# Nanobody variants against a DUF192 domain-containing protein

The target was a DUF192 domain-containing protein from Alphaproteobacteria.

Target sequence: MNAIFRKAGLALGLSLLAFSAVAQESEDLATIVSGDLRHEFTVEVVDTDETRSRGLMFVEELAPDAGMLFDFFEERPVAFWMQNTLIPLDMLFIKSDGEIARIHENAVPMDRTAIPSGEPVRFVLEIPGGRSAELGLEAGDTLEHPRVGTEAEAAVE

Starting nanobody, numbered sequentially along the chain: ELQLVESGGGLVQAGGSLTVSCAASGRITDFVYVGWSRQAPGKERELVAGIDIDGDLSYADTVKGRFTISRDNAKNTLYLQMNSLKPEDTAMYYCAAFRPEGSNILTEYWGQGTQVTVSG

Structure prediction before any mutation:
């Protein structure tokens, strides 16, 4: 599976953009740091009501290093269920600073039991069921992603 | 918006029974899952009983056969009848409700909890 950084090169009069330092880090790369180990996932980021609510419903397969990163833009309690979800998933509930607060392993396809975050979180990373255990991921590990650590646009005043 | 208020906790001797209640400020039939969790000191919160959108009941293995969840939709109240109580059942008991925010995301509501202490 190729981790592809897509540079959307627009060859417009932007040649004076020789500010490679502003090259956008890819949002489709999420890294979980566990001790000295780094684990990369290729993710789709979902950040609207519509895309978040569709999630991975009706998806029939997910590569071992693929996932979906939910961004709620602020910490809040969230819960998921597996209605219309055909594959087992691990759900990593992640605080705004990137710390994994909780991992729910091997959520059961089509299960209608609620899976709550347990505390307010900003992100949820869904990956194939069993992957967390396989890689030794645990609460307290850290997500690295361009959205983590940047100021979410705060509600002004 | 929705508020959940637990009541009925207290001290009970091992082998005894206790019912805790959860009053909801809105219609509990609007929720796709309602249930009870508990948290003992130094332990993680665990789901002990729930009712899903079809009315199917679920129980943690540690309480099966001893606890019964039910609801009264007219009163917007959820109940947990706890029988054959053991000291290991000592915990703060929380009521929870979950409403669809979309297809696979649920908004969660929790009460402040009611303490159940089992002595003996």
């Amino acid at each position: 599976m190729n981790a592809i950084f897509r540079k959307a090169g627009l060859a417009l009069g932007l040649s004076l953009l020789a500010f490679s330092a502003v090259a956008q880090e890819s949002e489709d790369l999420a890294t979980i740091v566990s001790g000295d180990l780094r684990h990369e996932f290729t993710v789709e980021v979902v950040d609207t009501d519509e895309t978040r609510s569709r999630g991975l419903m009706f998806v029939e397969e997910l590569a071992p290093d693929a996932g979906m990163l939910f961004d709620f833009f602020e910490e809040r309690p969230v819960a998921f269920w597996m209605q219309n979800t055909l594959i087992p998933l691990d759900m990593l509930f992640i605080k705004s600073d990137g710390e994994i607060a909780r991992i729910h392993e091997n959520a059961v396809p089509m299960d209608r039991t609620a899976i709550p975050s347990g505390e307010p979180v900003r992100f949820v990373l869904e990956i194939p069921g069993g992957r967390s255990a396989e890689l030794g991921l645990e609460a307290g590990d850290t997500l690295e992603h361009p959205r983590v650590g940047t100021e979410a646009e705060a509600a002004v005043e | 918006e929705l508020q959940l208020v637990e009541s009925g906790g207290g001290l009970v001797q091992a082998g005894g029974s206790l019912t805790v209640s959860c009053a909801a400020s809105g219609r509990i039939t609007d929720f796709v899952y309602v249930g009870w969790s508990r948290q003992a000191p130094g332990k993680e919160r665990e789901l002990v009983a729930g009712i899903d959108i079809d009315g199917d009941l679920s129980y943690a293995d540690t309480v099966k056969g001893r606890f019964t969840i039910s609801r009264d939709n007219a009163k917007n109240t959820l109940y947990l009848q706890m029988n054959s109580l053991k000291p290991e059942d000592t915990a703060m008991y929380y009521c929870a409700a979950f409403r669809p925010e979309g297809s696979n995301i649920l908004t969660e509501y929790w009460g402040q909890g009611t303490q159940v202490t089992v002595s003996g």

All structures and binding effects described here were predicted by computation rather than measured.

## Candidate 1

The swap was G to S at position 102, in the binder's CDR3, where glycine only grazed target S53. The candidate was predicted to bind more tightly and became the best design so far. The serine packed against S53, suggesting that a small side chain filled space that glycine had left empty.

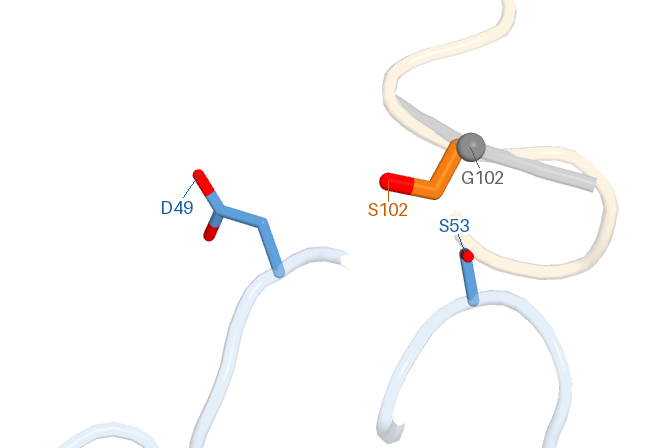
G to S at position 102, with the old residue in gray, the new one in orange and target D49 and S53 in blue. Dashes in these pictures mark polar contacts in a single prediction; a bond that most other predictions lack is treated as absent in the text.

## Candidate 2

S to D at position 102 replaced the CDR3 serine resting on target S53. This ranked far lower, and serine was kept. No reliable binding pose emerged, although repulsion between the aspartate and nearby target D49 was a plausible cause.

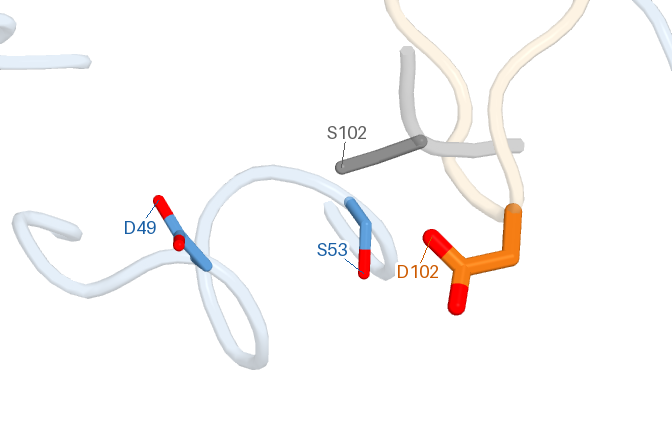
S to D at position 102, overlaid on the earlier design's pose beside target D49 and S53.

## Candidate 3

Two CDR3 swaps were combined: S to Y at position 102 and S to I at position 103. Binder S102 had packed on target S53, while S103 touched target M57 and made a backbone hydrogen bond to W81. The pair underperformed in silico and was dropped. Tyrosine hydrogen-bonded to target D49 and packed against D49 and S53; isoleucine kept the old contacts and added S53. These gains did not explain the result, though the bulk may have strained the loop.

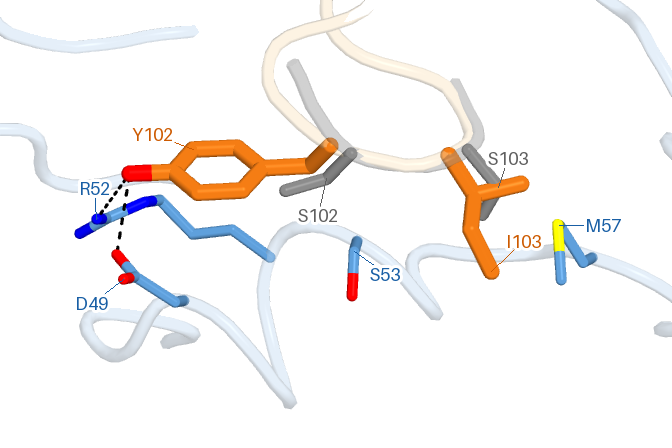
S to Y at position 102 and S to I at position 103, with target D49, R52, S53 and M57.

## Candidate 4

In CDR1, Y to S at position 33 replaced a ring lying against target T113 and A114. The swap was predicted to be deleterious, so tyrosine stayed. Serine scarcely reached A114, and binder L106 lost its packing on target F80. New CDR3 hydrogen bonds to target R52 and S53 apparently could not offset the lost packing.

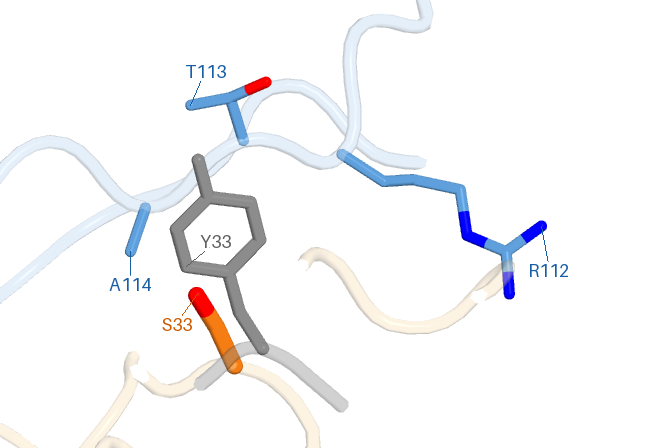
Y to S at position 33, with target R112, T113 and A114.

## Candidate 5

L to V at position 106 altered a CDR3 residue that paired its backbone with target A79 and nestled against A79, F80, W81 and A114. The candidate scored far below the best design so far and was discarded. It could not be placed confidently on the target. Valine is shorter and branches closer to the backbone, so it probably could not fill leucine's hydrophobic site.

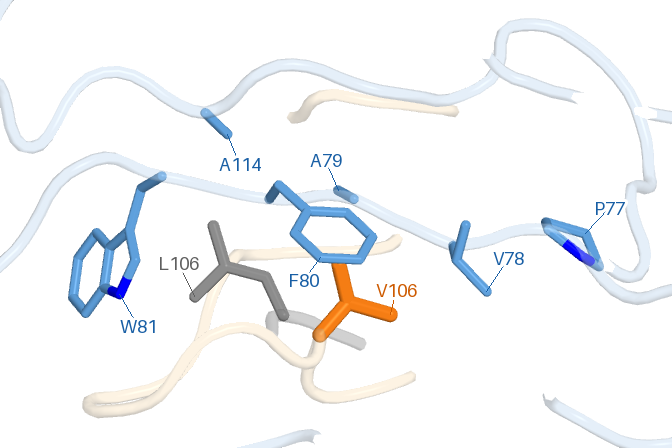
L to V at position 106, with target A79, F80, W81 and A114.

## Candidate 6

S to G at position 103 removed the side chain of a CDR3 residue that touched target M57 and bonded through its backbone to W81. Tighter binding was predicted, and the swap was carried forward. Glycine itself only brushed target S53, M57 and W81. However, binder S102 gained a hydrogen bond to target S53, and binder N104 gained one to target W81 along with packing on Q83. Glycine's backbone freedom may have let its neighbors settle better.

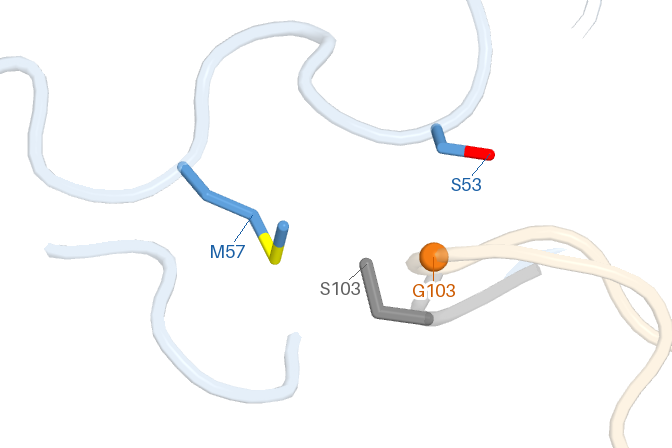
S to G at position 103, with target S53 and M57.

## Candidate 7

Y to L at position 33 put an aliphatic side chain in place of the CDR1 ring covering target T113 and A114. It ranked lower and was not retained. Leucine reached only A114, while binder S102 lost its hydrogen bond to target S53 and binder N104 its packing on target Q83. Like serine, leucine seemed unable to span the surface that the ring covered.

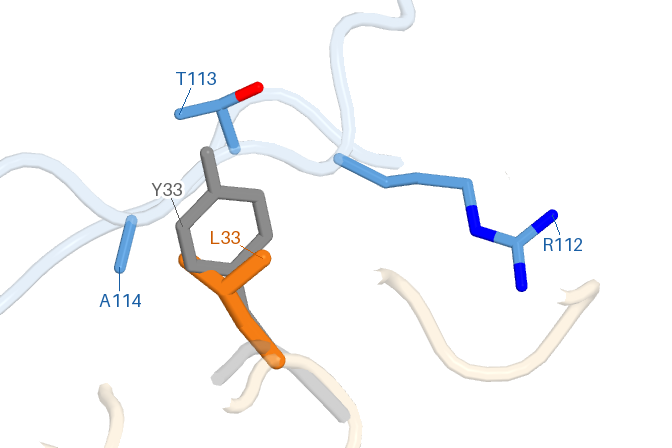
Y to L at position 33, with target R112, T113 and A114.

## Candidate 8

The swap was E to Y at position 108, where the CDR3 glutamate lay against target P77 and hydrogen-bonded to the V78 backbone. The candidate was predicted to bind more weakly, and glutamate remained. Tyrosine packed on target P77 and P116, and binder W110 also reached P77. The added packing probably did not repay the lost hydrogen bonds, both to V78 and between binder S102 and target S53.

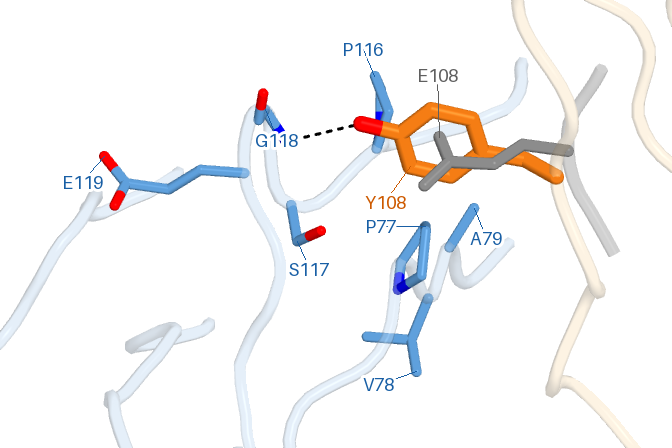
E to Y at position 108, with target P77, V78, A79 and P116.

## Candidate 9

This candidate combined D to T at position 54, in CDR2, with L to T at position 106, in CDR3. The aspartate had formed a salt bridge with target R112, and the leucine had contacted target A79, F80, W81 and A114. The combination was predicted to be strongly deleterious and was set aside. No dependable pose was obtained. Losing either the charge pair or the hydrophobic anchor could have contributed.

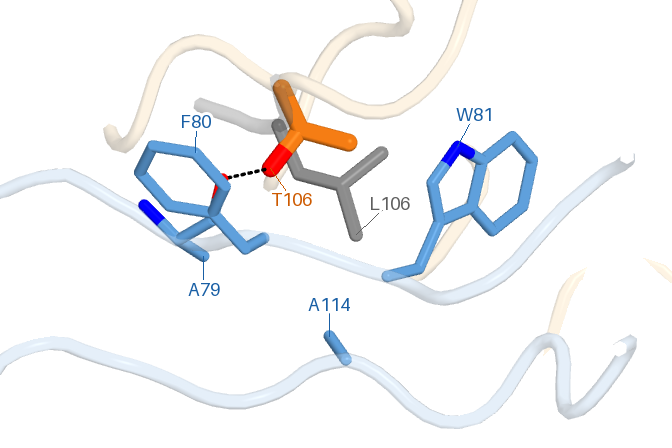
L to T at position 106, with target A79, F80, W81 and A114.

## Candidate 10

S to L at position 58, in CDR2, accompanied F to L at position 98, in CDR3. The serine had skimmed target T113, while the phenylalanine lay across target A79, A114 and P116. The pair ranked much lower, and neither swap was kept. Binder L58 made no lasting contact and L98 retained only A79. Binder Y33 also lost target T113 and A114, although binder I53 and G103 gained contacts with target W81. The ring at 98 may have supported this whole patch, but its effect was not isolated.

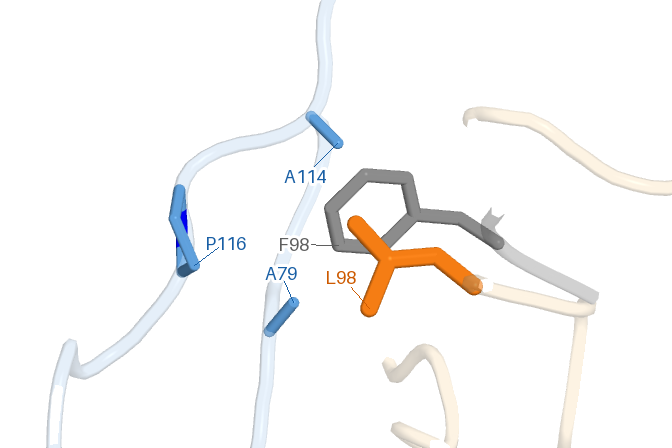
F to L at position 98, with target A79, A114 and P116.

## Candidate 11

N to H at position 104 changed a CDR3 residue that packed against target M57, W81 and Q83 and hydrogen-bonded to W81, T85 and the Q83 backbone. The candidate scored below the best design so far, which stood. Histidine bonded to target S53, W81 and E126 and touched M57, F70 and F80, while binder I105 lost target F70. The new bonds were apparently poor substitutes for those to Q83 and T85.

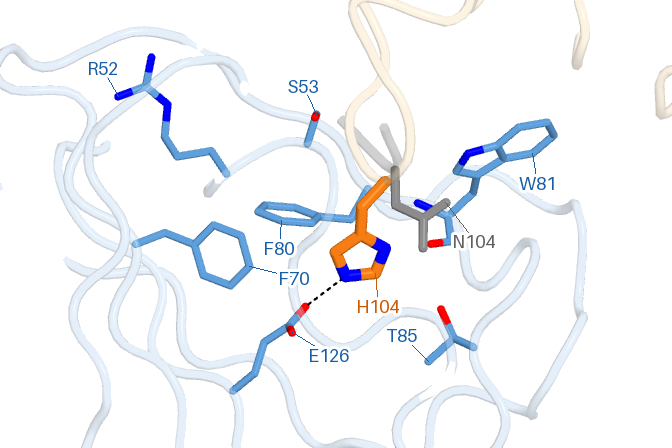
N to H at position 104, with target S53, F70, F80, W81, T85 and E126.

## Candidate 12

E to T at position 101 replaced the CDR3 glutamate that formed a salt bridge with target R76. Weaker binding was predicted, so the swap was dropped. Threonine found no stable partner, and binder residues 102 to 104 traded some contacts for backbone hydrogen bonds. Loss of the charge pair was the likeliest reason.

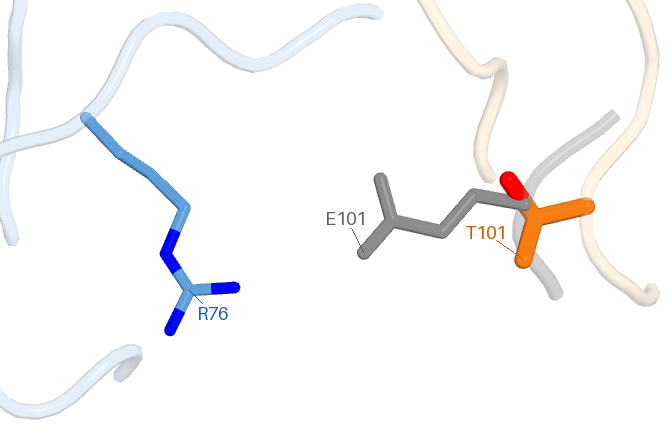
E to T at position 101, with target R76.

## Candidate 13

Both swaps lay in CDR3: F to Y at position 98 and E to L at position 108. The phenylalanine had touched target A79, A114 and P116, and the glutamate P77 and the V78 backbone. The candidate underperformed by a wide margin in silico and was discarded. Tyrosine kept A79 and A114 but lost P116; leucine kept P77 but lacked the V78 hydrogen bond. Binder Y33 again came away from target T113 and A114. Either swap could have been responsible.

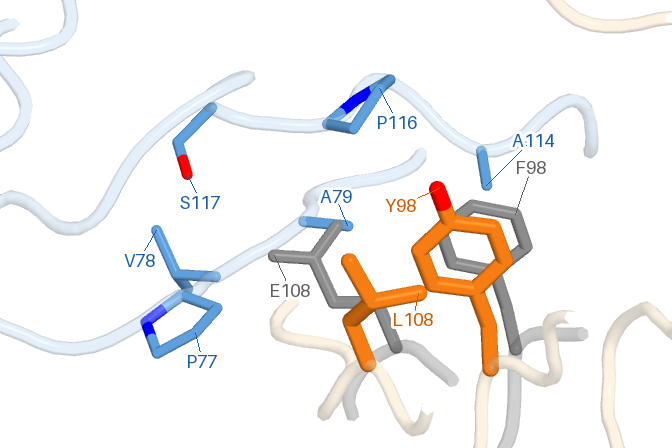
F to Y at position 98 and E to L at position 108, with target P77, V78, A79, A114 and P116.

## Candidate 14

In CDR2, I to L at position 53 was paired with D to K at position 56. The isoleucine had leaned on target R112, whereas the aspartate had no consistent contact. This candidate outperformed the best design so far in silico, and both swaps were carried forward. Leucine only grazed R112 and lysine had no steady partner, so the contacts did not explain the gain or show which swap produced it.

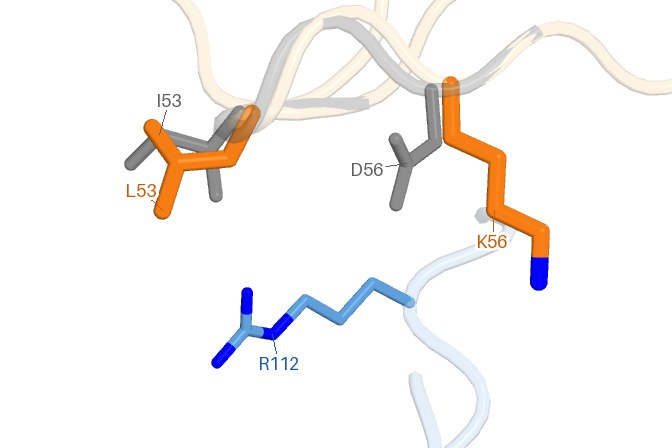
I to L at position 53 and D to K at position 56, with target R112.

## Candidate 15

N to F at position 104 was combined with L to V at position 106. In CDR3, the asparagine had bonded to target W81, Q83 and T85, and the leucine had packed on A79, F80, W81 and A114. The pair ranked far lower and was rejected. No trustworthy pose was found. Valine alone had behaved similarly in candidate 5, so it may have been sufficient here.

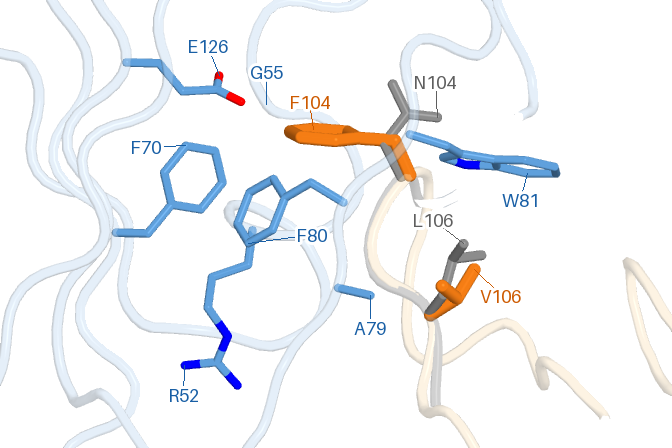
N to F at position 104 and L to V at position 106, with target F70, A79, F80 and W81.

## Candidate 16

G to Y at position 103 added a ring where the CDR3 glycine had made a backbone hydrogen bond to target S53. The swap was predicted to be deleterious, and glycine stayed. Tyrosine packed against target S53, R54 and M57, with a backbone bond to W81. Since serine had also ranked below glycine, loop flexibility seemed to matter more here than added contact.

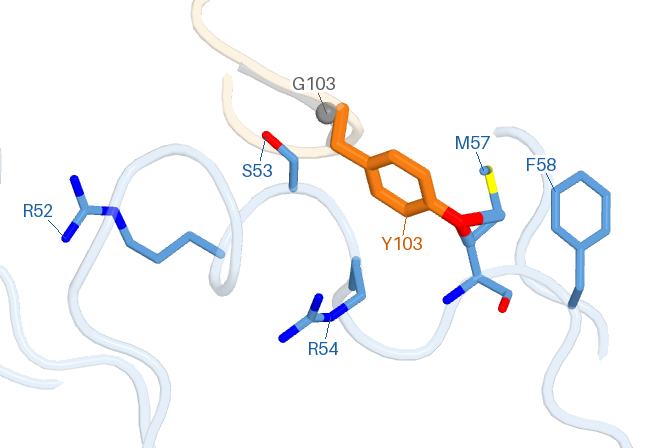
G to Y at position 103, with target S53, R54 and M57.

## Candidate 17

The CDR3 swaps were N to S at position 104 and L to F at position 106. They replaced the amide bonded to target W81, Q83 and T85 and the leucine seated among A79, F80, W81 and A114. Much weaker binding was predicted, and neither was adopted. The pose was too uncertain to assign contacts. Serine may have been too short, or phenylalanine too bulky.

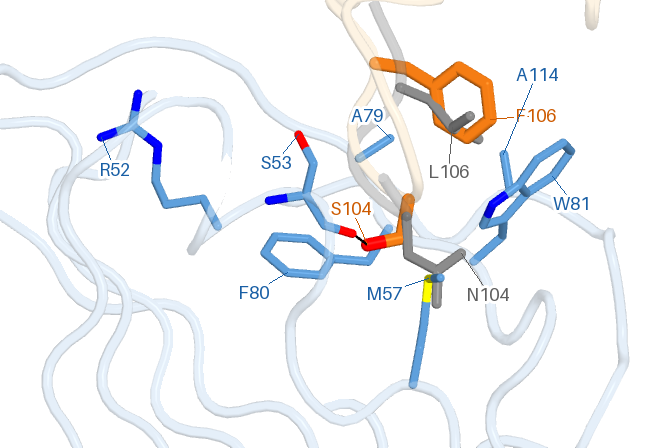
N to S at position 104 and L to F at position 106, with target M57, A79, F80, W81 and A114.

## Candidate 18

N to F at position 104 was made alone, replacing the CDR3 asparagine that bonded to target W81, Q83 and T85. It scored below the best design so far and was not kept. Phenylalanine preserved the backbone pairing with W81 and packed broadly, including on target S53, M57, F70 and F80. As with histidine, the new contacts apparently did not make up for the amide's hydrogen bonds.

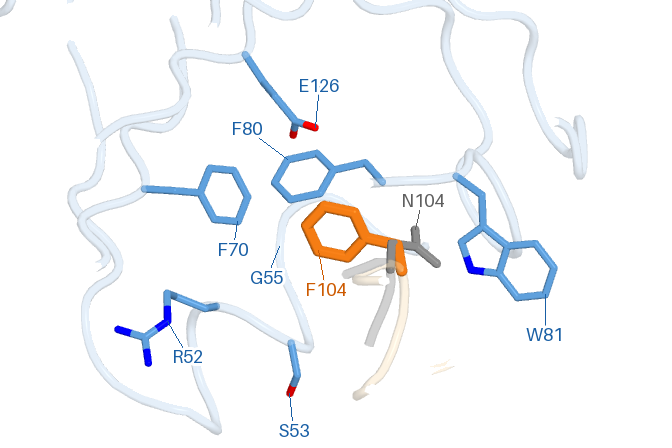
N to F at position 104, with target S53, G55, F70, F80 and W81.

## Final design and target preferences

Candidate 14 was the best overall and ranked far higher than the start, with a confidently predicted interface. It carried I to L at position 53, D to K at position 56, G to S at position 102 and S to G at position 103.

Final sequence: ELQLVESGGGLVQAGGSLTVSCAASGRITDFVYVGWSRQAPGKERELVAGIDLDGKLSYADTVKGRFTISRDNAKNTLYLQMNSLKPEDTAMYYCAAFRPESGNILTEYWGQGTQVTVSG

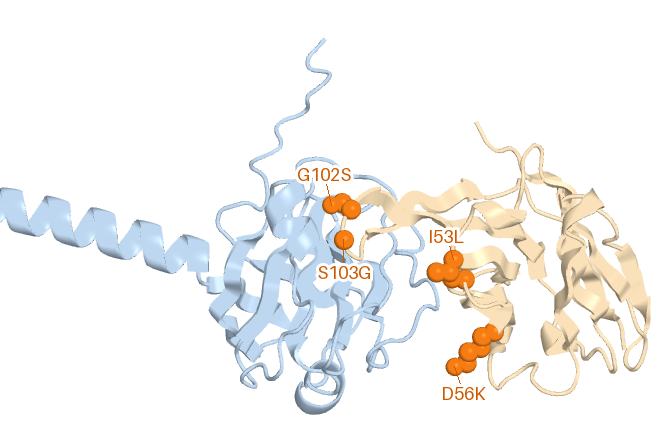
The final complex, with the target in pale blue, the binder in pale orange and side chains that differ from the start as orange spheres.

The predictions favored a CDR3 whose backbone paired with the target strand at A79 and W81. Leucine at binder position 106 appeared especially important, since every candidate that replaced it ranked far lower. Position 104 favored asparagine's hydrogen-bonding amide over a ring, preceded by a small polar serine at 102 and a flexible glycine at 103. Binder I105 sat against target R52, F70, F72 and F80 but was never varied.

Around this core, the predictions favored tyrosine at 33 over target T113 and A114, glutamate at 101 facing target R76, and glutamate at 108 bonding to the target V78 backbone. Support for binder F98, D54, L53 and K56 came only from paired swaps. The predictions disfavored aspartate at 102 near target D49, bulk at 103, a shorter side chain at 106, and giving up hydrogen bonds at 104 or 108 for more packing.